Side-chain swaps in a minibinder against a DUF3617 family protein

A loop proline stands out on the target, a DUF3617 family protein from Sphingomonadales, because every helix of the 70-residue starting minibinder meets it. All structures and binding outcomes described here come from prediction, and none is measured.

Target sequence: MRIALAAAGLLAATACSPSPVTPPANDTAATTGPTEAAAGASGDAAPNIVAPKRQAGLWTFSHVAANGDELWTDKLCVGEKSESGYSAFQQIGNGGDCTARNFTRTSNGYRYVTVCGVPGMKPVTTRGTLTGDVRTGYTLDEVLDLSVEGDNQKIVARHTGDCPTDLTDGQMKDGKMGMVYSVLMR

Starting binder: GLEDMTSEELIDFIVDIALKIRKEKDPEKKKALLEENEPTIDEFLMVFAEKNGPLQMYQAPIIIYIKILN

Predicted starting complex, target first:
Amino acid sequence: MRIALAAAGLLAATACSPSPVTPPANDTAATTGPTEAAAGASGDAAPNIVAPKRQAGLWTFSHVAANGDELWTDKLCVGEKSESGYSAFQQIGNGGDCTARNFTRTSNGYRYVTVCGVPGMKPVTTRGTLTGDVRTGYTLDEVLDLSVEGDNQKIVARHTGDCPTDLTDGQMKDGKMGMVYSVLMR
Amino acid sequence: GLEDMTSEELIDFIVDIALKIRKEKDPEKKKALLEENEPTIDEFLMVFAEKNGPLQMYQAPIIIYIKILN
Repeated sequence: MRIALAAAGLLAATACSPSPVTPPANDTAATTGPTEAAAGASGDAAPNIVAPKRQAGLWTFSHVAANGDELWTDKLCVGEKSESGYSAFQQIGNGGDCTARNFTRTSNGYRYVTVCGVPGMKPVTTRGTLTGDVRTGYTLDEVLDLSVEGDNQKIVARHTGDCPTDLTDGQMKDGKMGMVYSVLMR
Repeated sequence: GLEDMTSEELIDFIVDIALKIRKEKDPEKKKALLEENEPTIDEFLMVFAEKNGPLQMYQAPIIIYIKILN
């Protein structure tokens, strides 16, 4: 079903119950909170629709210049943690600090608009399309509003096989510097 | 050094370099300029990620290389 227009607001889940309950002291049980890493450490807006899950395993994201040259390729080990905290739609933009992540289904994929912060810059609006199959391989064609001229990028995402032994679910290896980091830590 | 700059100063610094490379229209000279500046771009990426978190290793290269190549 169609999702209503996402308002420019970070607090989409404002259907709050009006009563924060009493302070229930867990006097007799030292209940530790859930061990799950909270994906919401930032005020990042959730995508307006839920992305299909990518096939588990190793994915590559190749950044392609307008002339067709491959610039660099990032690697991500995809599994349950990445698909709950860093889905294909959450990865679009910057993986955090977006005020809007709006997706619309099209006949061959999705169209999207994101508005995301970059430290030291005005928020960047990105308009693009996702074509292909989110589960196995897709292409992002997008324009970033970085200044007076819109700048294009193309990212080709592909499932390539099993994760190597040095990458676990939610770990990204940066293709420019070769550093490994968790996309789930913000 | 770059470590003393704020994030805004770092972005201004690297964008100025990127736009200078973008202005070069001869493809071979442009490639040479990019290669000449690669160590400075790499230092920027390390410093920017140290200040702003590791996800910025992904975002900052996108901005720089889009401005150079498009």

The proline is Pro119. Binder helix 1 lies along its loop, helix 2 also reaches target Lys176 and Met177, and helix 3 crosses the target strands bearing His63, Trp72 and Gln153. Each candidate is built from and compared with the template, the best design so far, and its swaps are kept only if it becomes the new template.

In the Ile62Phe variant, the predicted interaction with the target is roughly preserved. Phenylalanine rests against target His63 and Trp72 from helix 3, as isoleucine does, suggesting room for a ring but little reward. Binder Tyr65 loses its hydrogen bond to target Lys176, and the template keeps isoleucine.

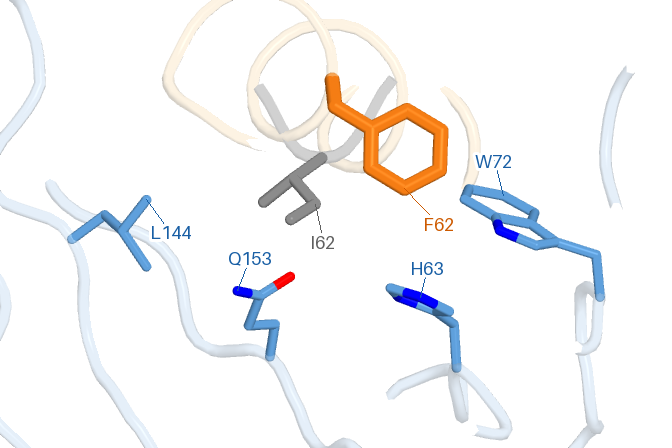
Ile62Phe, with the old side chain gray, the new one orange, and target His63, Trp72, Leu144 and Gln153 blue. Dashes in these pictures mark polar contacts in a single prediction; only those that persist from model to model count as bonds in the text.

Arg22Asp + Leu55Lys + Tyr58Gln + Ile66Tyr is predicted to make the design bind far worse. No reliable pose emerges. Binder Arg22 in helix 1 pairs with target Asp151, which aspartate could repel, but the other swaps all alter helix 3 packing residues, so the blame cannot be apportioned.

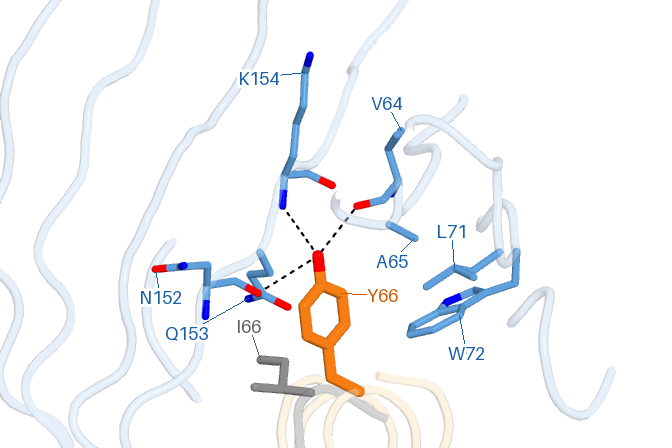
Ile66Tyr near target Ala65, Leu71, Trp72 and Gln153.

In the model, Glu38Trp renders the binder far less sticky toward the target. The helix 2 glutamate forms a salt bridge with target Lys176, which a bulky, neutral indole cannot replace. That loss may be why the binder's placement becomes uncertain.

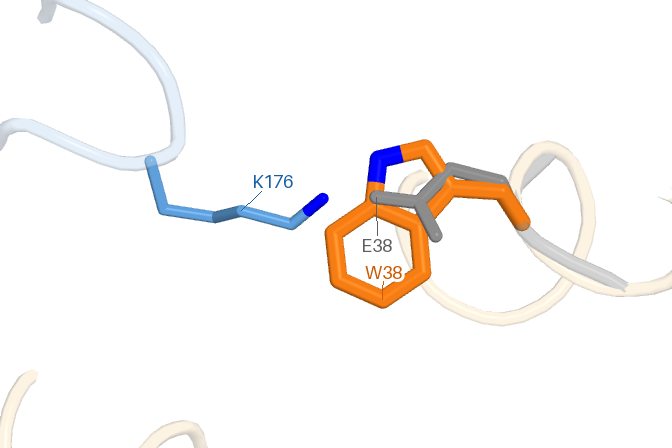
Glu38Trp, laid onto the template's pose, beside target Lys176.

In the Arg22Val + Glu38Ser + Phe48Trp + Ile62Leu variant, the computed interaction is greatly weakened. The swaps remove the charges of binder Arg22 and Glu38, enlarge the ring against target Pro119 and reshape the side chain on target His63 and Trp72. No pose is dependable, and the missing salt bridges are only one possible cause.

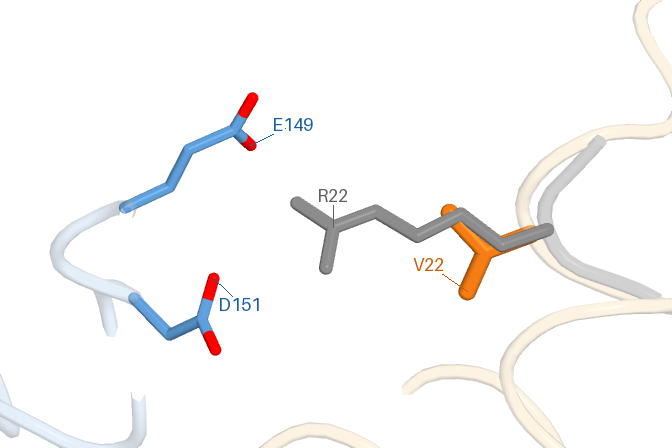
Arg22Val, laid onto the template's pose, near target Glu149 and Asp151.

Glu8Leu is expected to make the design bind far worse. This helix 1 glutamate only grazes target Gly120, yet with leucine the binder finds no settled position. The contacts do not explain so large an effect.

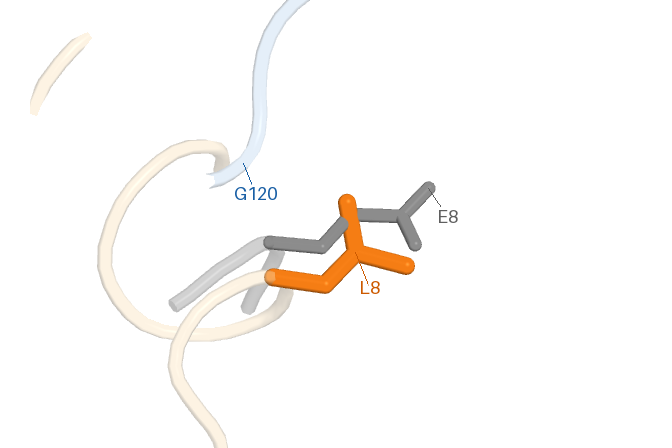
Glu8Leu, superimposed on the template's pose, beside target Gly120.

Asn70Asp renders the modelled binder less sticky. The terminal asparagine hydrogen-bonds to the backbone of target Asn152, whereas the variant cannot be placed reliably. Aspartate lacks the amide donor and brings negative charge near target Asp151, either of which could matter.

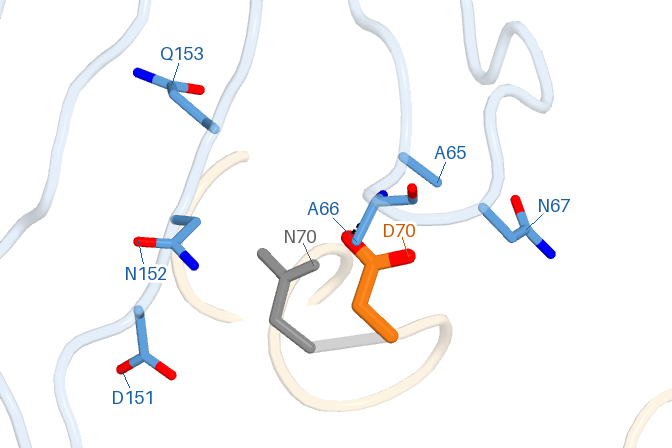
Asn70Asp among target Ala65, Ala66, Asp151 and Asn152.

In the Glu8Trp variant, the predicted interaction is greatly weakened. As with leucine, a marginal contact with target Gly120 gives way to an ill-defined complex, and the reason remains unclear.

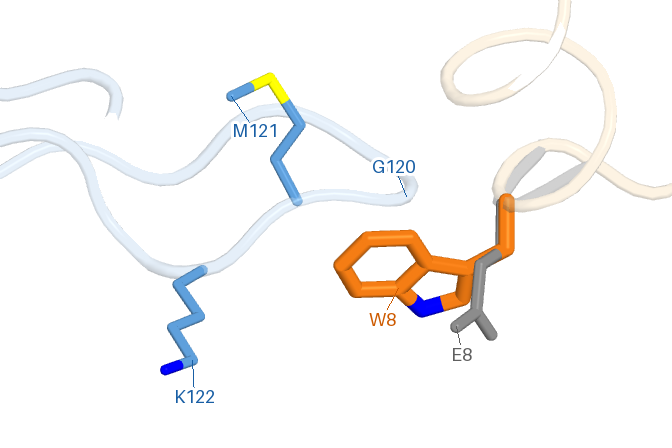
Glu8Trp, laid onto the template's pose, near target Gly120, Met121 and Lys122.

Pro54Asp is computed to make the design bind far worse. The proline sits at the start of helix 3 against target Tyr181, and the variant has no trustworthy pose. A carboxylate, costly to strip of water, probably suits that aromatic surface less than a rigid, nonpolar ring does.

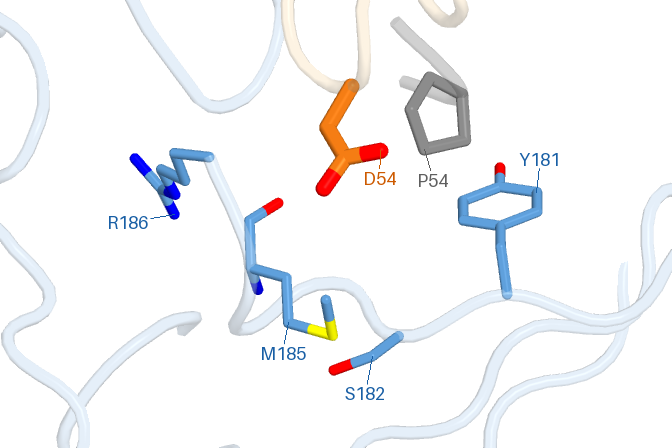
Pro54Asp, superimposed on the template's pose, near target Tyr181, Ser182, Met185 and Arg186.

Phe48Tyr renders the binder far stickier in the prediction. The helix 2 ring still lies against target Pro119, and its new hydroxyl hydrogen-bonds to that residue's backbone, probably fixing the binder to the loop. Elsewhere, binder Ile62 gains target Gln153, while binder Tyr58 leaves target Asp74. This candidate becomes the template.

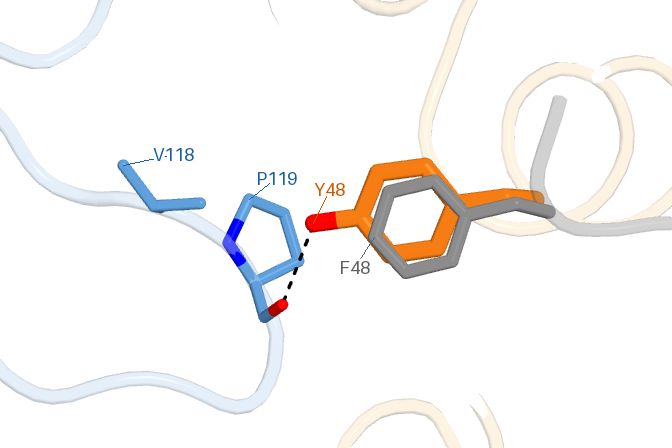
Phe48Tyr beside target Val118 and Pro119.

In the Tyr48Leu variant, the modelled interaction is greatly weakened. Leucine offers target Pro119 neither an aromatic face nor a hydroxyl, and the binder's position is unresolved. Hydrophobicity alone appears insufficient here.

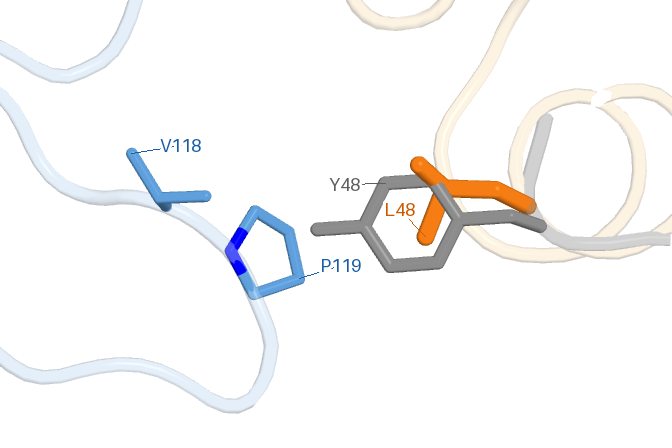
Tyr48Leu, laid onto the template's pose, beside target Val118 and Pro119.

Asn70Asp, now on the Tyr48 template, is predicted to make the design bind far worse. Asparagine here leans on target Asp151, whereas aspartate bonds to the backbone of target Ala66 in a shifted pose. Binder Met57, Pro61 and Ile62 lose target Tyr181, Trp72 and His63, respectively. Repulsion between the carboxylates would fit both tests of this swap.

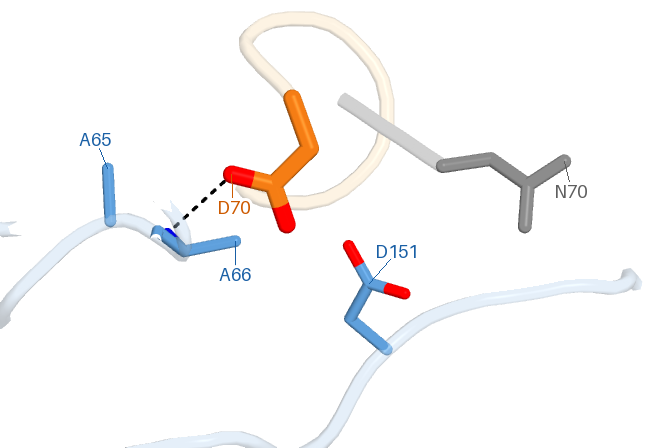
Asn70Asp, with the old binder laid onto the new pose, near target Ala65, Ala66 and Asp151.

Ile66Trp renders the modelled binder far less sticky. The helix 3 isoleucine nestles among target Leu144, Leu146, Asp151 and Gln153. Tryptophan leaves both leucines and reaches target Ala6, Ala7 and Trp72, as the binder moves and its Met57 and Tyr58 lose target Met177 and His63. The indole seems too large for the original niche.

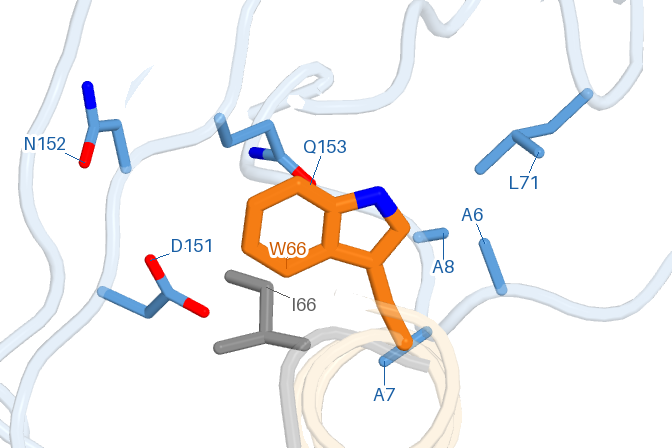
Ile66Trp among target Ala6, Ala7, Asp151, Asn152 and Gln153.

In the Tyr65Phe variant, the computed interaction is greatly weakened. The helix 3 tyrosine touches target Trp72 and Lys176 and hydrogen-bonds to the lysine, while phenylalanine holds no lasting contact. The pose changes, and binder Glu38 loses its salt bridge. The hydroxyl appears to help seat this region, although its bond cannot be the whole explanation, since Ile62Phe loses it at no evident cost.

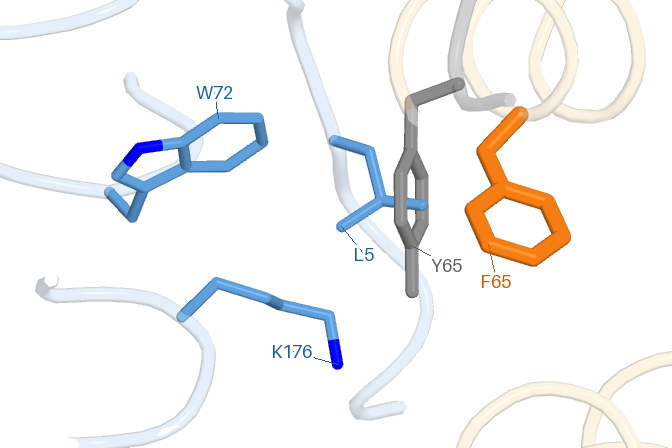
Tyr65Phe near target Leu5, Trp72 and Lys176.

Leu69Met is expected to make the design bind worse. At the end of helix 3, the side chain trades target Leu71 for Ala65, and binder Ile63 loses target Val118. Gains elsewhere, including binder Tyr58 on target Asp74, do not compensate. Branched leucine may fit this spot better than flexible methionine.

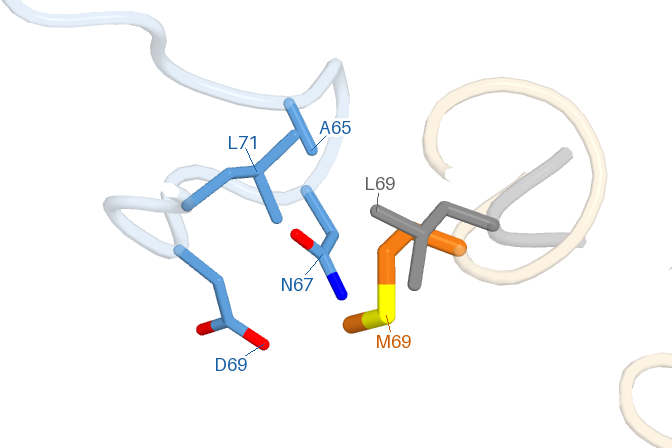
Leu69Met among target Ala65, Asn67, Asp69 and Leu71.

Val15Phe renders the binder stickier in the model. The helix 1 valine has no consistent partner on the target, but phenylalanine reaches target Met121, and methionine generally packs well against aromatic rings. This plausibly outweighs the lost contact between binder Ile62 and target Gln153. The swap joins Tyr48 in the template.

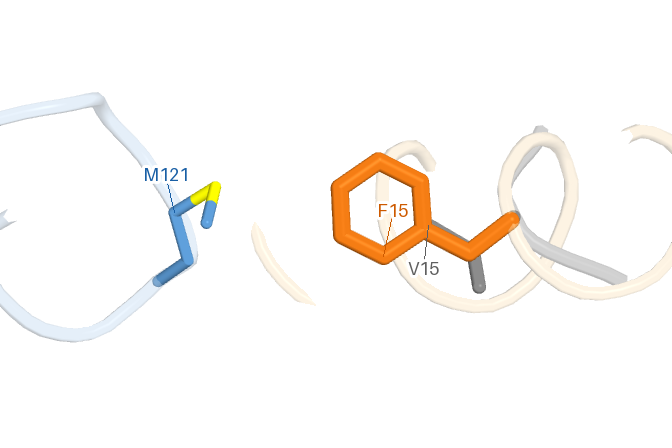
Val15Phe beside target Met121.

In the Tyr48Phe + Pro54Ala + Gln59Glu + Ile66His variant, the predicted interaction is greatly weakened. No convincing pose remains. Removing the hydroxyl that bonds to target Pro119 probably contributes, given the earlier single swap. The others shrink the residue on target Tyr181, put a charge by target Asn94 and bring polarity toward target Leu144, with effects that cannot be separated.

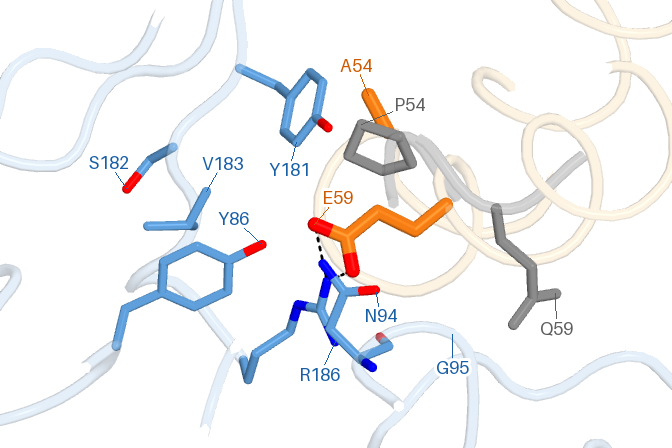
Gln59Glu + Pro54Ala near target Tyr86, Asn94, Gly95 and Tyr181.

Glu8Phe + Gln56His + Ile66Val + Lys67Leu is computed to make the design bind better. Binder Phe8 and His56 retain the contacts with target Gly120 and Pro119. Binder Val66 exchanges target Leu144 and Asn152 for Leu146, which binder Leu67 also touches, though without lysine's backbone hydrogen bond. Binder Arg22 gains a hydrogen bond to target Ser147. More nonpolar cover for Leu146 may help, but no swap can be credited alone. The contacts do not reveal why position 8 accepts phenylalanine here when leucine and tryptophan fare poorly in the starting design. All four swaps enter the template.

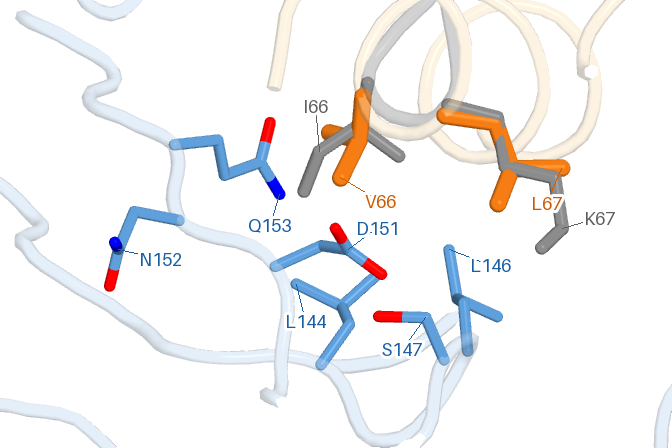
Ile66Val + Lys67Leu among target Leu144, Leu146, Ser147, Asp151 and Gln153.

Asn52Ser renders the modelled binder far less sticky. Serine still touches target Pro119 from helix 2, but binder Arg22 and Gln59 lose hydrogen bonds to target Ser147 and Asn94, and binder Val66 parts from target Leu146. The longer asparagine may support the wider interface, although the local contact does not show how.

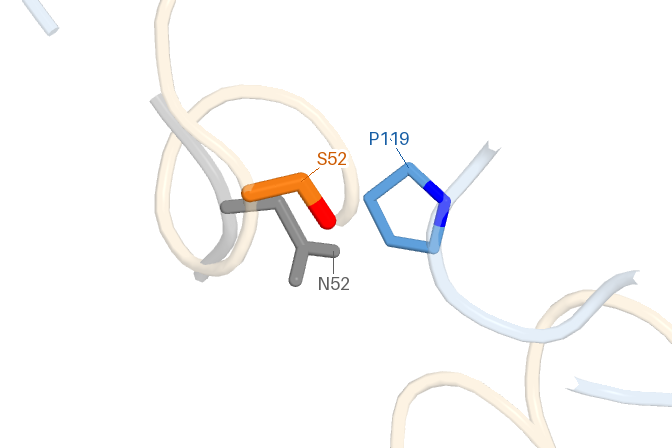
Asn52Ser beside target Pro119.

The best design overall carries Glu8Phe + Val15Phe + Phe48Tyr + Gln56His + Ile66Val + Lys67Leu. It is predicted to bind far better than the starting design, with a confidently modelled interface.

Final binder: GLEDMTSFELIDFIFDIALKIRKEKDPEKKKALLEENEPTIDEFLMVYAEKNGPLHMYQAPIIIYVLILN

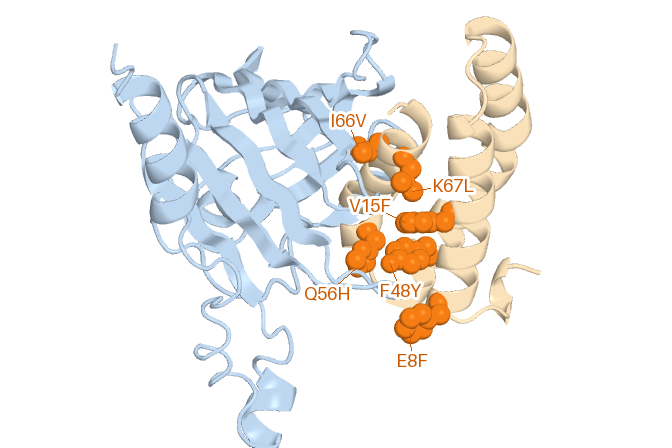
The final complex, with the target pale blue, the binder pale orange and side chains that differ from the start as orange spheres.

The predictions favor a binder that surrounds the target's Pro119 loop, with tyrosine at binder position 48 supplying a ring and a hydrogen bond to the backbone, asparagine at 52, and phenylalanine at 15 reaching target Met121. Around target Lys176, they favor glutamate at binder position 38 and tyrosine at 65. Along helix 3, they favor nonpolar residues of moderate size: proline at 54 against target Tyr181, leucine at 69 against target Leu71, and isoleucine or valine at 66. Binder Val66 and Leu67 on target Leu146 are supported only as a group with Phe8 and His56, while position 62 accepts isoleucine or phenylalanine.

The same predictions argue against aspartate at binder positions 54 and 70, tryptophan at 38 and 66, serine at 52, methionine at 69, and removal of the hydroxyl at 48 or 65. Position 8 calls for caution, since swaps there can cost much predicted binding despite its slight contact with the target.